Side-chain replacements in a nanobody against an Rsd/AlgQ anti-sigma factor

The nanobody covered a helical surface on its target, an Rsd/AlgQ family anti-sigma factor from Gammaproteobacteria. One stretch of this surface offered small nonpolar side chains, a cluster of aromatic rings and an aspartate, while another mixed leucines with a row of aspartates. All structures and binding outcomes described here were computed, and none was measured.

Target sequence: MSTQQVAADRRALSHRQIEKLVEDRTEMLSLYSRLASSRPLKGNPAAPAMLQTFCQLLVDYAADSHFRLYKYIDEKNERRRAVLQIAETIYPKILDSTDVILDFNDKYDCGEHCEITDSLEEDLSKLGVALANRIELEDKLINILINHPKP

Starting nanobody sequence: EVQLVESGGGLVQPGGSLTLSCAASGFSIGLHVAAWYRQAPGKKRELVAGIGVTGRPKYMDSVKGRFTISRDNAKNSVYLQMNSLRAEDTAVYYCATSGGLIIVSLRQEDYDLWGQGTLVTVSS

The predicted pose of the binder on its target:
């Protein structure tokens, strides 16, 4: 397989991986929006179940985005200096958002016995900021991968 | 070639210390969850310590306060500092990684790459 053929194949595979990432992201954000608009959450009988499902989608999204973006670059032996440099700058910031996601999940992934406290609304607001920042960084990396195909 | 190579095992007296190293080749260790497992003779392999992609450690209860896991992405390596060693810490220690995780897993089936192991013997 020629170097030109490998570069074309990688763009095709990245496009399909990107579509799946956006799909997972959209599903997660849909439930985030339902939670954020269902205030007050304390005392709402539907909130524990919604929150449990959201925590699962949230962690799945974070793990899938990590796998599809960074493992893809690592497994393909990325040699484009511009892509590697931007990835090195972006990755620590994405890890910051991953910590916010994991902190939220540790606190609220507790099933039917989950006690919805007054802190949930503030925690959702912090998570929303972290998700917005993460999505901006992911889209920046995706744009670089699409616009700088391997030679 | 993609591989993990452990080193630093040896014979040590009770109360002593050892540092185990796990060097990764062919991939970036910082993109993976990494773990140390151990297997004593006649026993099942068990998680000792692990480190998530964000640097969050997890330890089995019997080693908390005595062992410290760390990762150095510049050296593409993971370390296990073992202090206050006891006879029951005698085992072959294995390094393992997973690219499909972001947090440490207790299930050894979730780790897809394993090193050859390094023997730690704690004996008078």
């Amino acid at each position: 397989m020629s170097t030109q053929q490998v570069a074309a194949d990688r763009r095709a595979l990245s496009h399909r991986q990107i579509e799946k990432l956006v799909e997972d992201r959209t599903e997660m954000l849909s439930l985030y929006s339902r939670l954020a608009s269902s205030r007050p959450l304390k005392g709402n009988p539907a909130a524990p179940a919604m929150l449990q499902t959201f925590c699962q989608l949230l962690v799945d999204y974070a793990a899938d985005s990590h796998f599809r973006l960074y493992k893809y670059i690592d497994e393909k032996n990325e040699r484009r200096r511009a892509v590697l440099q931007i990835a090195e700058t972006i990755y620590p910031k994405i890890l910051d958002s991953t910590d916010v996601i994991l902190d939220f999940n540790d606190k609220y992934d507790c099933g039917e016995h989950c006690e919805i406290t007054d802190s949930l609304e503030e925690d959702l607001s912090k998570l929303g900021v972290a998700l917005a920042n993460r999505i901006e960084l992911e889209d920046k990396l995706i744009n670089i991968l699409i616009n700088h195909p391997k030679p | 070639e993609v591989q993990l190579v452990e080193s630093g095992g040896g014979l040590v007296q009770p109360g002593g210390s050892l540092t185990l190293s796990c060097a990764a080749s062919g991939f970036s260790i910082g993109l993976h969850v990494a773990a140390w497992y151990r297997q004593a003779p006649g026993k099942k392999r068990e998680l000792v310590a692990g480190i998530g992609v964000t640097g969050r450690p997890k330890y089995m209860d019997s080693v908390k306060g005595r062992f410290t896991i760390s990762r150095d992405n510049a050296k593409n390596s993971v370390y296990l500092q073992m202090n206050s060693l006891r006879a029951e810490d005698t085992a072959v220690y294995y390094c393992a990684t997973s690219g499909g995780l972001i947090i440490v897993s207790l299930r050894q089936e979730d780790y897809d790459l394993w090193g050859q192991g390094t023997l730690v013997t704690v004996s008078s």

Residues are numbered sequentially along each chain, without an antibody numbering scheme. In the starting model, the nanobody's CDR1 loop lay against target His66, Tyr70, Asp74 and Tyr91. CDR2 reached from target His66 to Asp99, Asp103 and Asp106, and CDR3 covered target Ala62, Ala63, His66 and Leu102. Each variant was built from, and compared with, the best design up to that point, called the working design.

The first variant carried L31Y in CDR1, where Leu31 rested against target Tyr70, Asp74 and Tyr91 and made a backbone hydrogen bond to His66. It ranked better and became the working design. Tyr31 kept the same partners, although the side chain of nanobody Ser28 lost its hydrogen bond to Asp74. The larger, flatter ring probably fitted this aromatic part of the target more fully than leucine had.

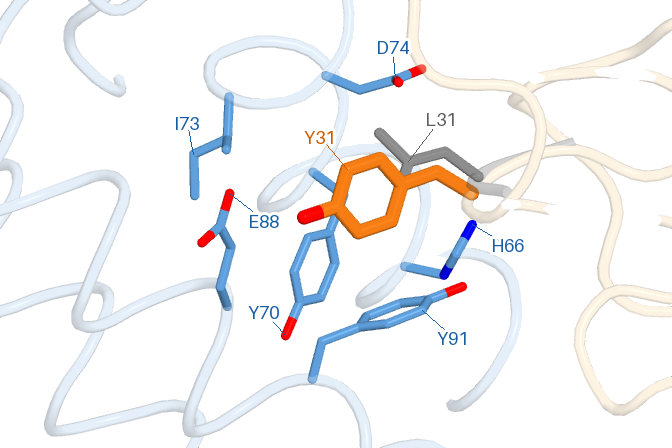
L31Y near target His66, Tyr70, Asp74 and Tyr91, with the old side chain gray, the new one orange and target residues blue. Here and below, any dashes link polar atoms that lie close in one sampled model; a bond that most other predictions lack is treated as absent in the text.

Y31R/T54L changed that tyrosine together with Thr54 of CDR2, which touched target Thr98 and hydrogen-bonded to Asp99. This variant was expected to be a far weaker binder and was set aside. It could not be placed reliably on the target, so its contacts were unknown. Arginine may have suited the aromatic surroundings poorly, and leucine lacked threonine's hydrogen-bonding hydroxyl, but the two effects could not be separated.

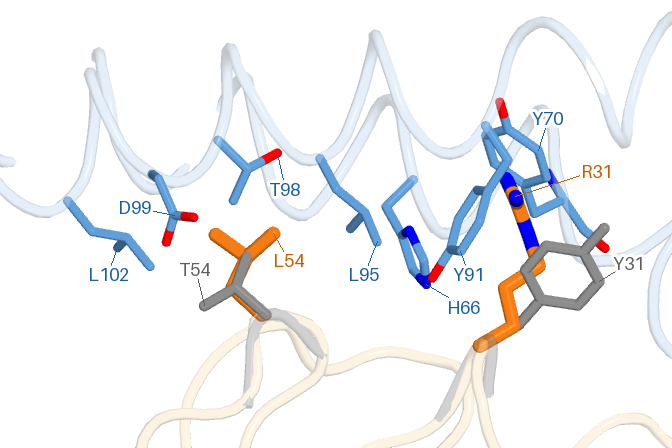
Y31R/T54L laid onto the working design's pose, with target His66, Tyr70, Tyr91, Thr98 and Asp99.

Y31F/Y111W removed the hydroxyl from the ring lying against target Tyr70 and Tyr91, and enlarged CDR3 residue Tyr111, which had no lasting contact with the target. The pair ranked far worse and gave no dependable model of the complex. The hydroxyl may have mattered, or tryptophan may have disturbed the shape of CDR3.

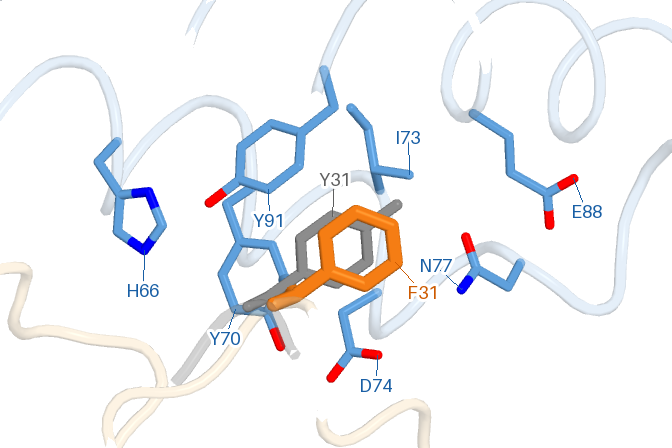
Y31F among target His66, Tyr70, Asp74, Glu88 and Tyr91.

L101R/I103T made CDR3 more polar. Leu101 had only grazed target His66, while Ile103 sat against target Leu102. The variant was expected to be a stronger binder, and both replacements joined Tyr31 in the working design. Thr103 still met Leu102, Arg101 found no regular partner, and nanobody Ser28 regained its side-chain hydrogen bond to Asp74. Added positive charge may have suited this acidic surface, although the contacts did not show which replacement helped.

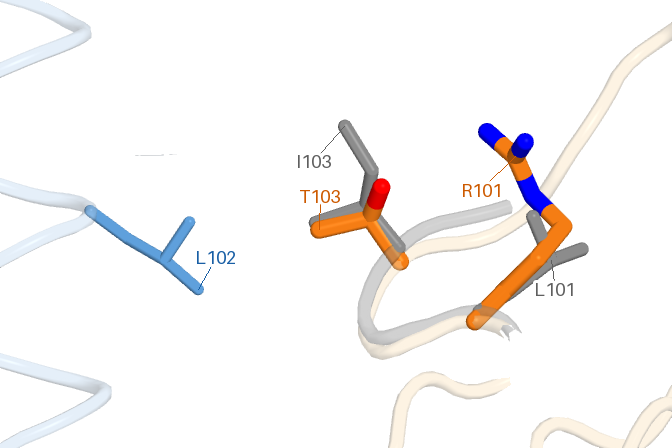
L101R/I103T with target Leu102.

T54H put a ring in place of Thr54, which in the working design nestled against target Leu95, Thr98 and Asp99 and hydrogen-bonded to that aspartate. This single replacement ranked far worse, and no trustworthy binding arrangement emerged. Histidine can also form hydrogen bonds, so the likely difficulty was size and geometry: the site seemed to need a short side chain with its polar group close to the backbone.

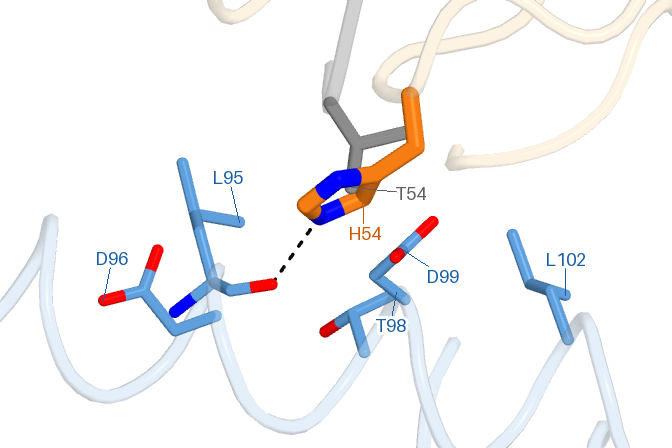
T54H beside target Leu95, Thr98, Asp99 and Leu102.

S28H/R56M altered two loops. Ser28 hydrogen-bonded to target Asp74 through both backbone and side chain. Arg56 formed salt bridges with target Asp99, Asp103 and Asp106, bonded to the backbone of Asp99 and leaned on Leu102. The result was expected to be a much weaker binder. His28 kept only the backbone bond, and Met56 had no persistent contact. Losing a positive charge opposite the aspartate row was a plausible cause, though R56M was never tested alone.

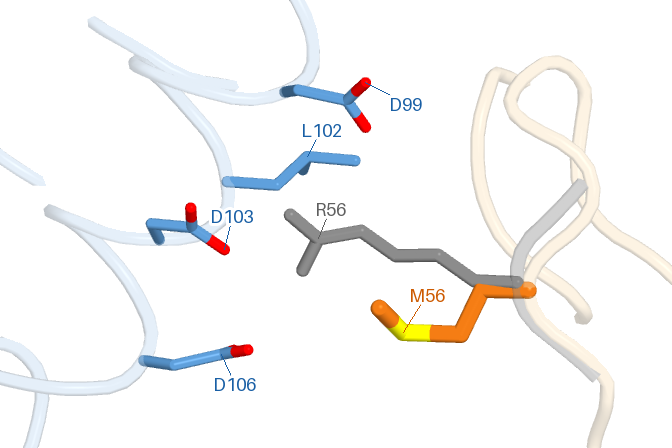
R56M with target Asp99, Leu102, Asp103 and Asp106.

G99W placed the largest side chain at nanobody Gly99, a CDR3 residue that only brushed target Phe67. The variant ranked about the same and was not kept. Despite its size, Trp99 made only glancing contact with target Phe67 and Asp74. The position apparently had room for a ring, but this one did not settle against the surface.

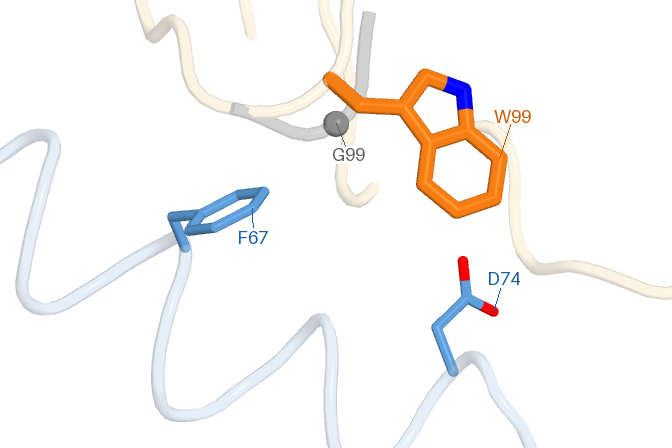
G99W near target Phe67 and Asp74.

H32R replaced CDR1 residue His32, which was just within reach of target Asp74. Predicted binding was essentially unchanged, and histidine stayed. Arg32 formed a salt bridge with Asp74, while the side chain of nanobody Ser28 lost its hydrogen bond to the same residue. One polar interaction may simply have been traded for another, which is a reason to check the neighbors whenever a new contact appears.

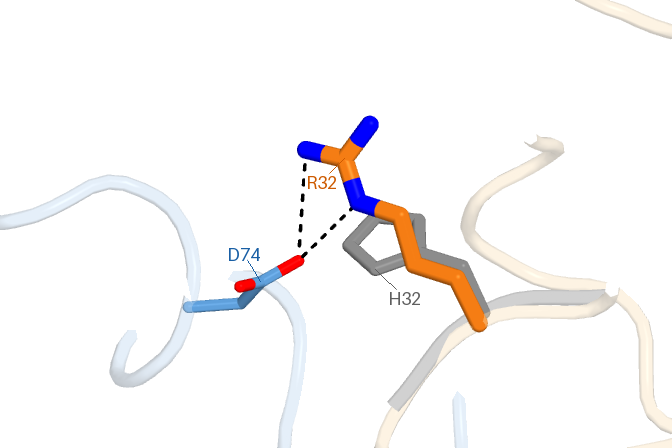
H32R with target Asp74.

F27N exchanged Phe27 of CDR1, also in marginal contact with target Asp74, for a small polar residue. It ranked far worse, and the nanobody's position on the target became uncertain. So slight a contact did not explain so large a loss. Phenylalanine at this position often packs into the antibody domain itself, and here it may have supported the shape of CDR1.

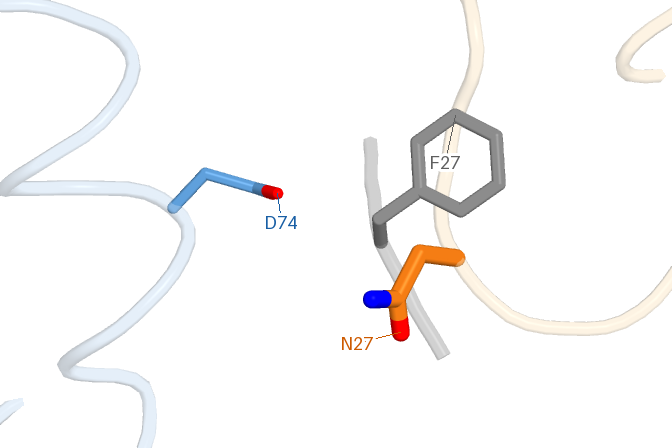
F27N near target Asp74.

S28T/G99H added a methyl group to the serine that hydrogen-bonded to target Asp74, and gave a ring to the glycine at the edge of target Phe67. This variant was expected to be a stronger binder and became the working design. Thr28 preserved the backbone and side-chain bonds to Asp74, and His99 now lay against Phe67. Histidine may have fitted there more closely than tryptophan had, and the branched threonine may have steadied CDR1, but neither replacement could be credited alone.

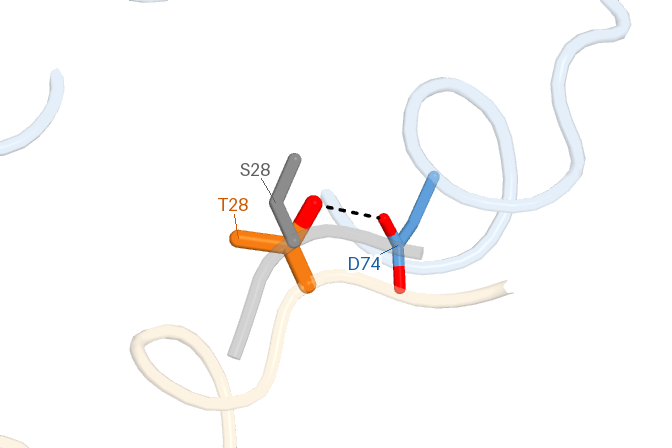
S28T beside target Asp74.

Y31T/I102R shortened Tyr31, which lay among target Tyr70, Asp74 and Tyr91, and put a charge at Ile102 of CDR3, which covered target Ala62, Ala63 and His66. It ranked far worse, with no reliable structure to inspect. Threonine was probably too small to stand in for the ring, and a long charged side chain would be a poor match for a patch of alanines. Either could have accounted for the loss.

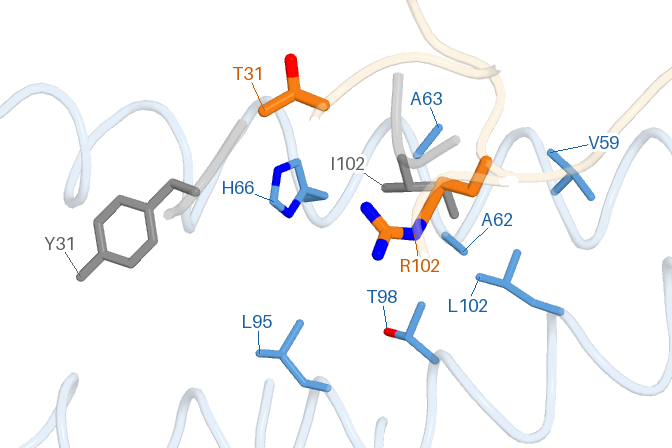
Y31T/I102R with target Val59, Ala62, Ala63 and His66.

F27K/Y31I replaced two aromatic residues of CDR1, the phenylalanine at the fringe of target Asp74 and the tyrosine against target Tyr70 and Tyr91. The variant was expected to be a weaker binder and was dropped. Ile31 retained the tyrosine's partners, Lys27 only skimmed target Asp74 and Glu75, and nanobody Val53 lost contact with target Leu95. The result agreed with the earlier preference for tyrosine over leucine, although removing Phe27 may also have contributed.

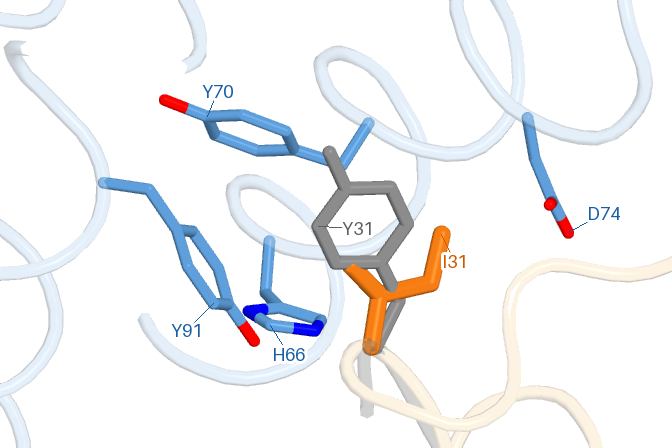
Y31I among target His66, Tyr70, Asp74 and Tyr91.

G100A added a methyl group to Gly100 of CDR3, which lightly touched target Ala63 and Phe67. It ranked about level with the working design, so glycine remained. Ala100 made the same faint contacts, suggesting that the methyl group was tolerated but reached nothing useful.

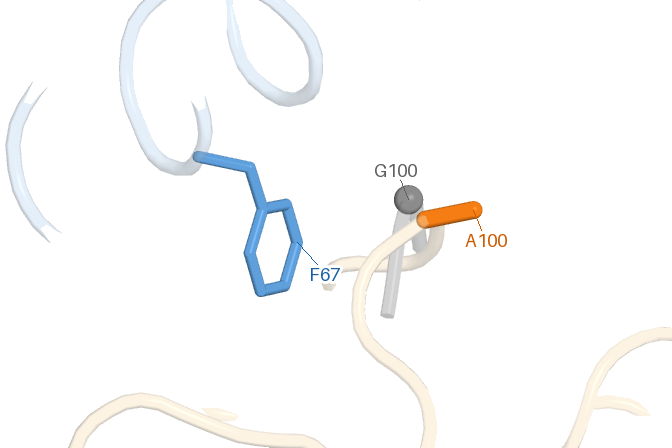
G100A near target Phe67.

Y31D put a short acidic side chain in place of the ring that met target Tyr70, Asp74 and Tyr91. This variant was expected to be a far weaker binder, and its placement could not be settled. Because nothing else changed, the loss could be assigned to position 31. Aspartate probably gave up the ring's packing while bringing a negative charge close to Asp74.

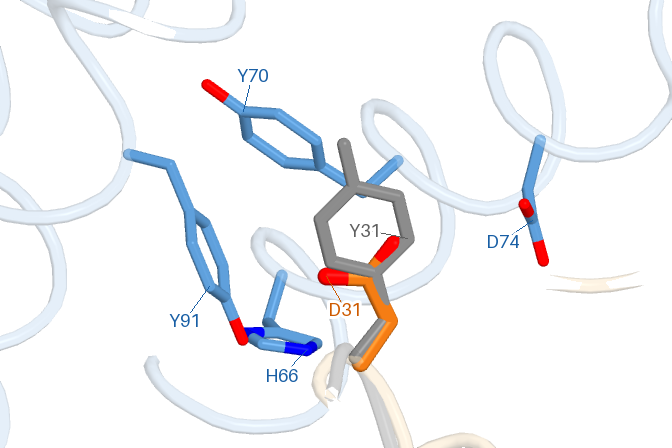
Y31D laid onto the working design's pose, with target His66, Tyr70, Asp74 and Tyr91.

T28S/Y31F restored serine at the position bonded to target Asp74 and took the hydroxyl off the ring beside target Tyr70 and Tyr91. It ranked far worse. Ser28 kept the bonds to Asp74, and Phe31 kept the tyrosine's contacts while also resting on target His66. Elsewhere, nanobody Thr54 lost contact with target Leu95. These modest differences did not readily explain the size of the drop.

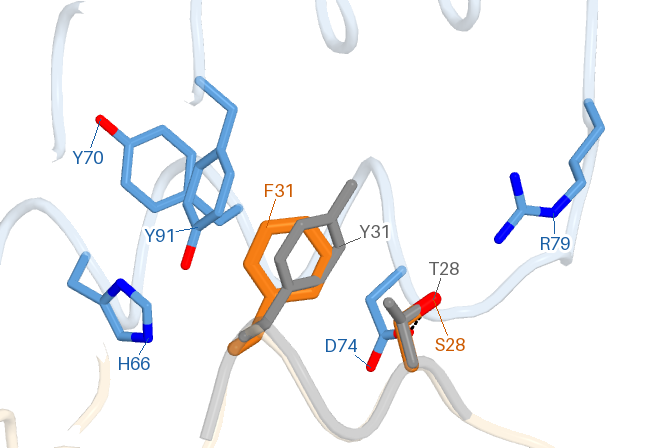
T28S/Y31F with target His66, Tyr70, Asp74 and Tyr91.

Y31F/G100S paired the same change in the aromatic cluster with a serine at Gly100, on the margin of target Ala63 and Phe67. The variant was expected to be a weaker binder, and the working design stood. Phe31 additionally reached target Ile73, and Ser100 remained peripheral. Nanobody His32 gained packing and a hydrogen bond with target Tyr70, while nanobody Val53 lost contact with Leu95. Every variant containing Phe31 had fallen behind, which suggested that the tyrosine hydroxyl mattered. However, Y31F was never tested alone, and no hydrogen bond to that hydroxyl was identified.

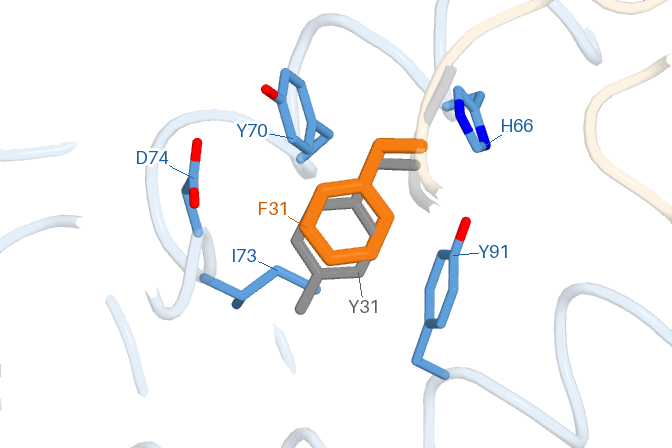
Y31F among target His66, Tyr70, Ile73, Asp74 and Tyr91.

The best design overall carried S28T/L31Y/G99H/L101R/I103T. It ranked far better than the starting nanobody, and its interface was predicted with confidence.

Final nanobody sequence: EVQLVESGGGLVQPGGSLTLSCAASGFTIGYHVAAWYRQAPGKKRELVAGIGVTGRPKYMDSVKGRFTISRDNAKNSVYLQMNSLRAEDTAVYYCATSHGRITVSLRQEDYDLWGQGTLVTVSS

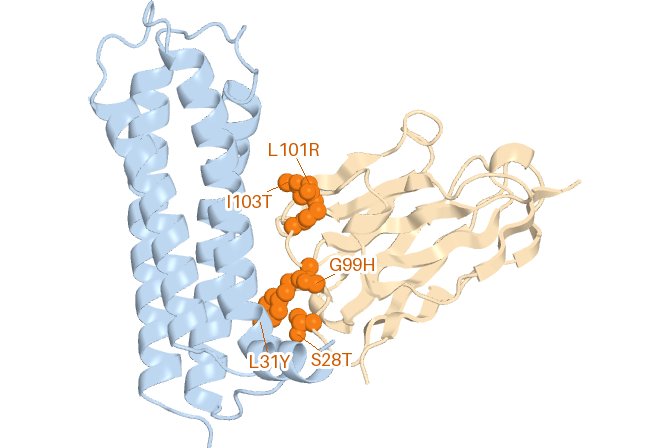
The whole final complex, with the target pale blue, the nanobody pale orange and the side chains that differ from the start as orange spheres.

Taken together, the predictions favored a binder that engaged both the aromatic cluster and the acidic row of this target. In CDR1, they favored tyrosine at position 31 against target Tyr70, Asp74 and Tyr91, a small hydroxyl-bearing residue at 28 to bond with Asp74, and a retained Phe27, possibly for loop support. In CDR2, they favored a compact threonine at 54 beside target Asp99 and an arginine at 56 facing Asp99, Asp103 and Asp106, with Val53 covering target His66 and Leu95. In CDR3, the best model placed nonpolar Ile102 over target Ala62 and Ala63, His99 against Phe67 and Thr103 against Leu102, with Arg101 free of any fixed partner.

The predictions argued most directly against aspartate at nanobody position 31, histidine at 54 and asparagine at 27, each of which was very costly alone. Evidence from paired replacements also discouraged other substitutes for Tyr31, even phenylalanine, as well as removing the charge at 56 or introducing one at 102. Extra bulk that only brushed the surface, or a salt bridge gained at the expense of a neighboring hydrogen bond, brought no expected gain in binding.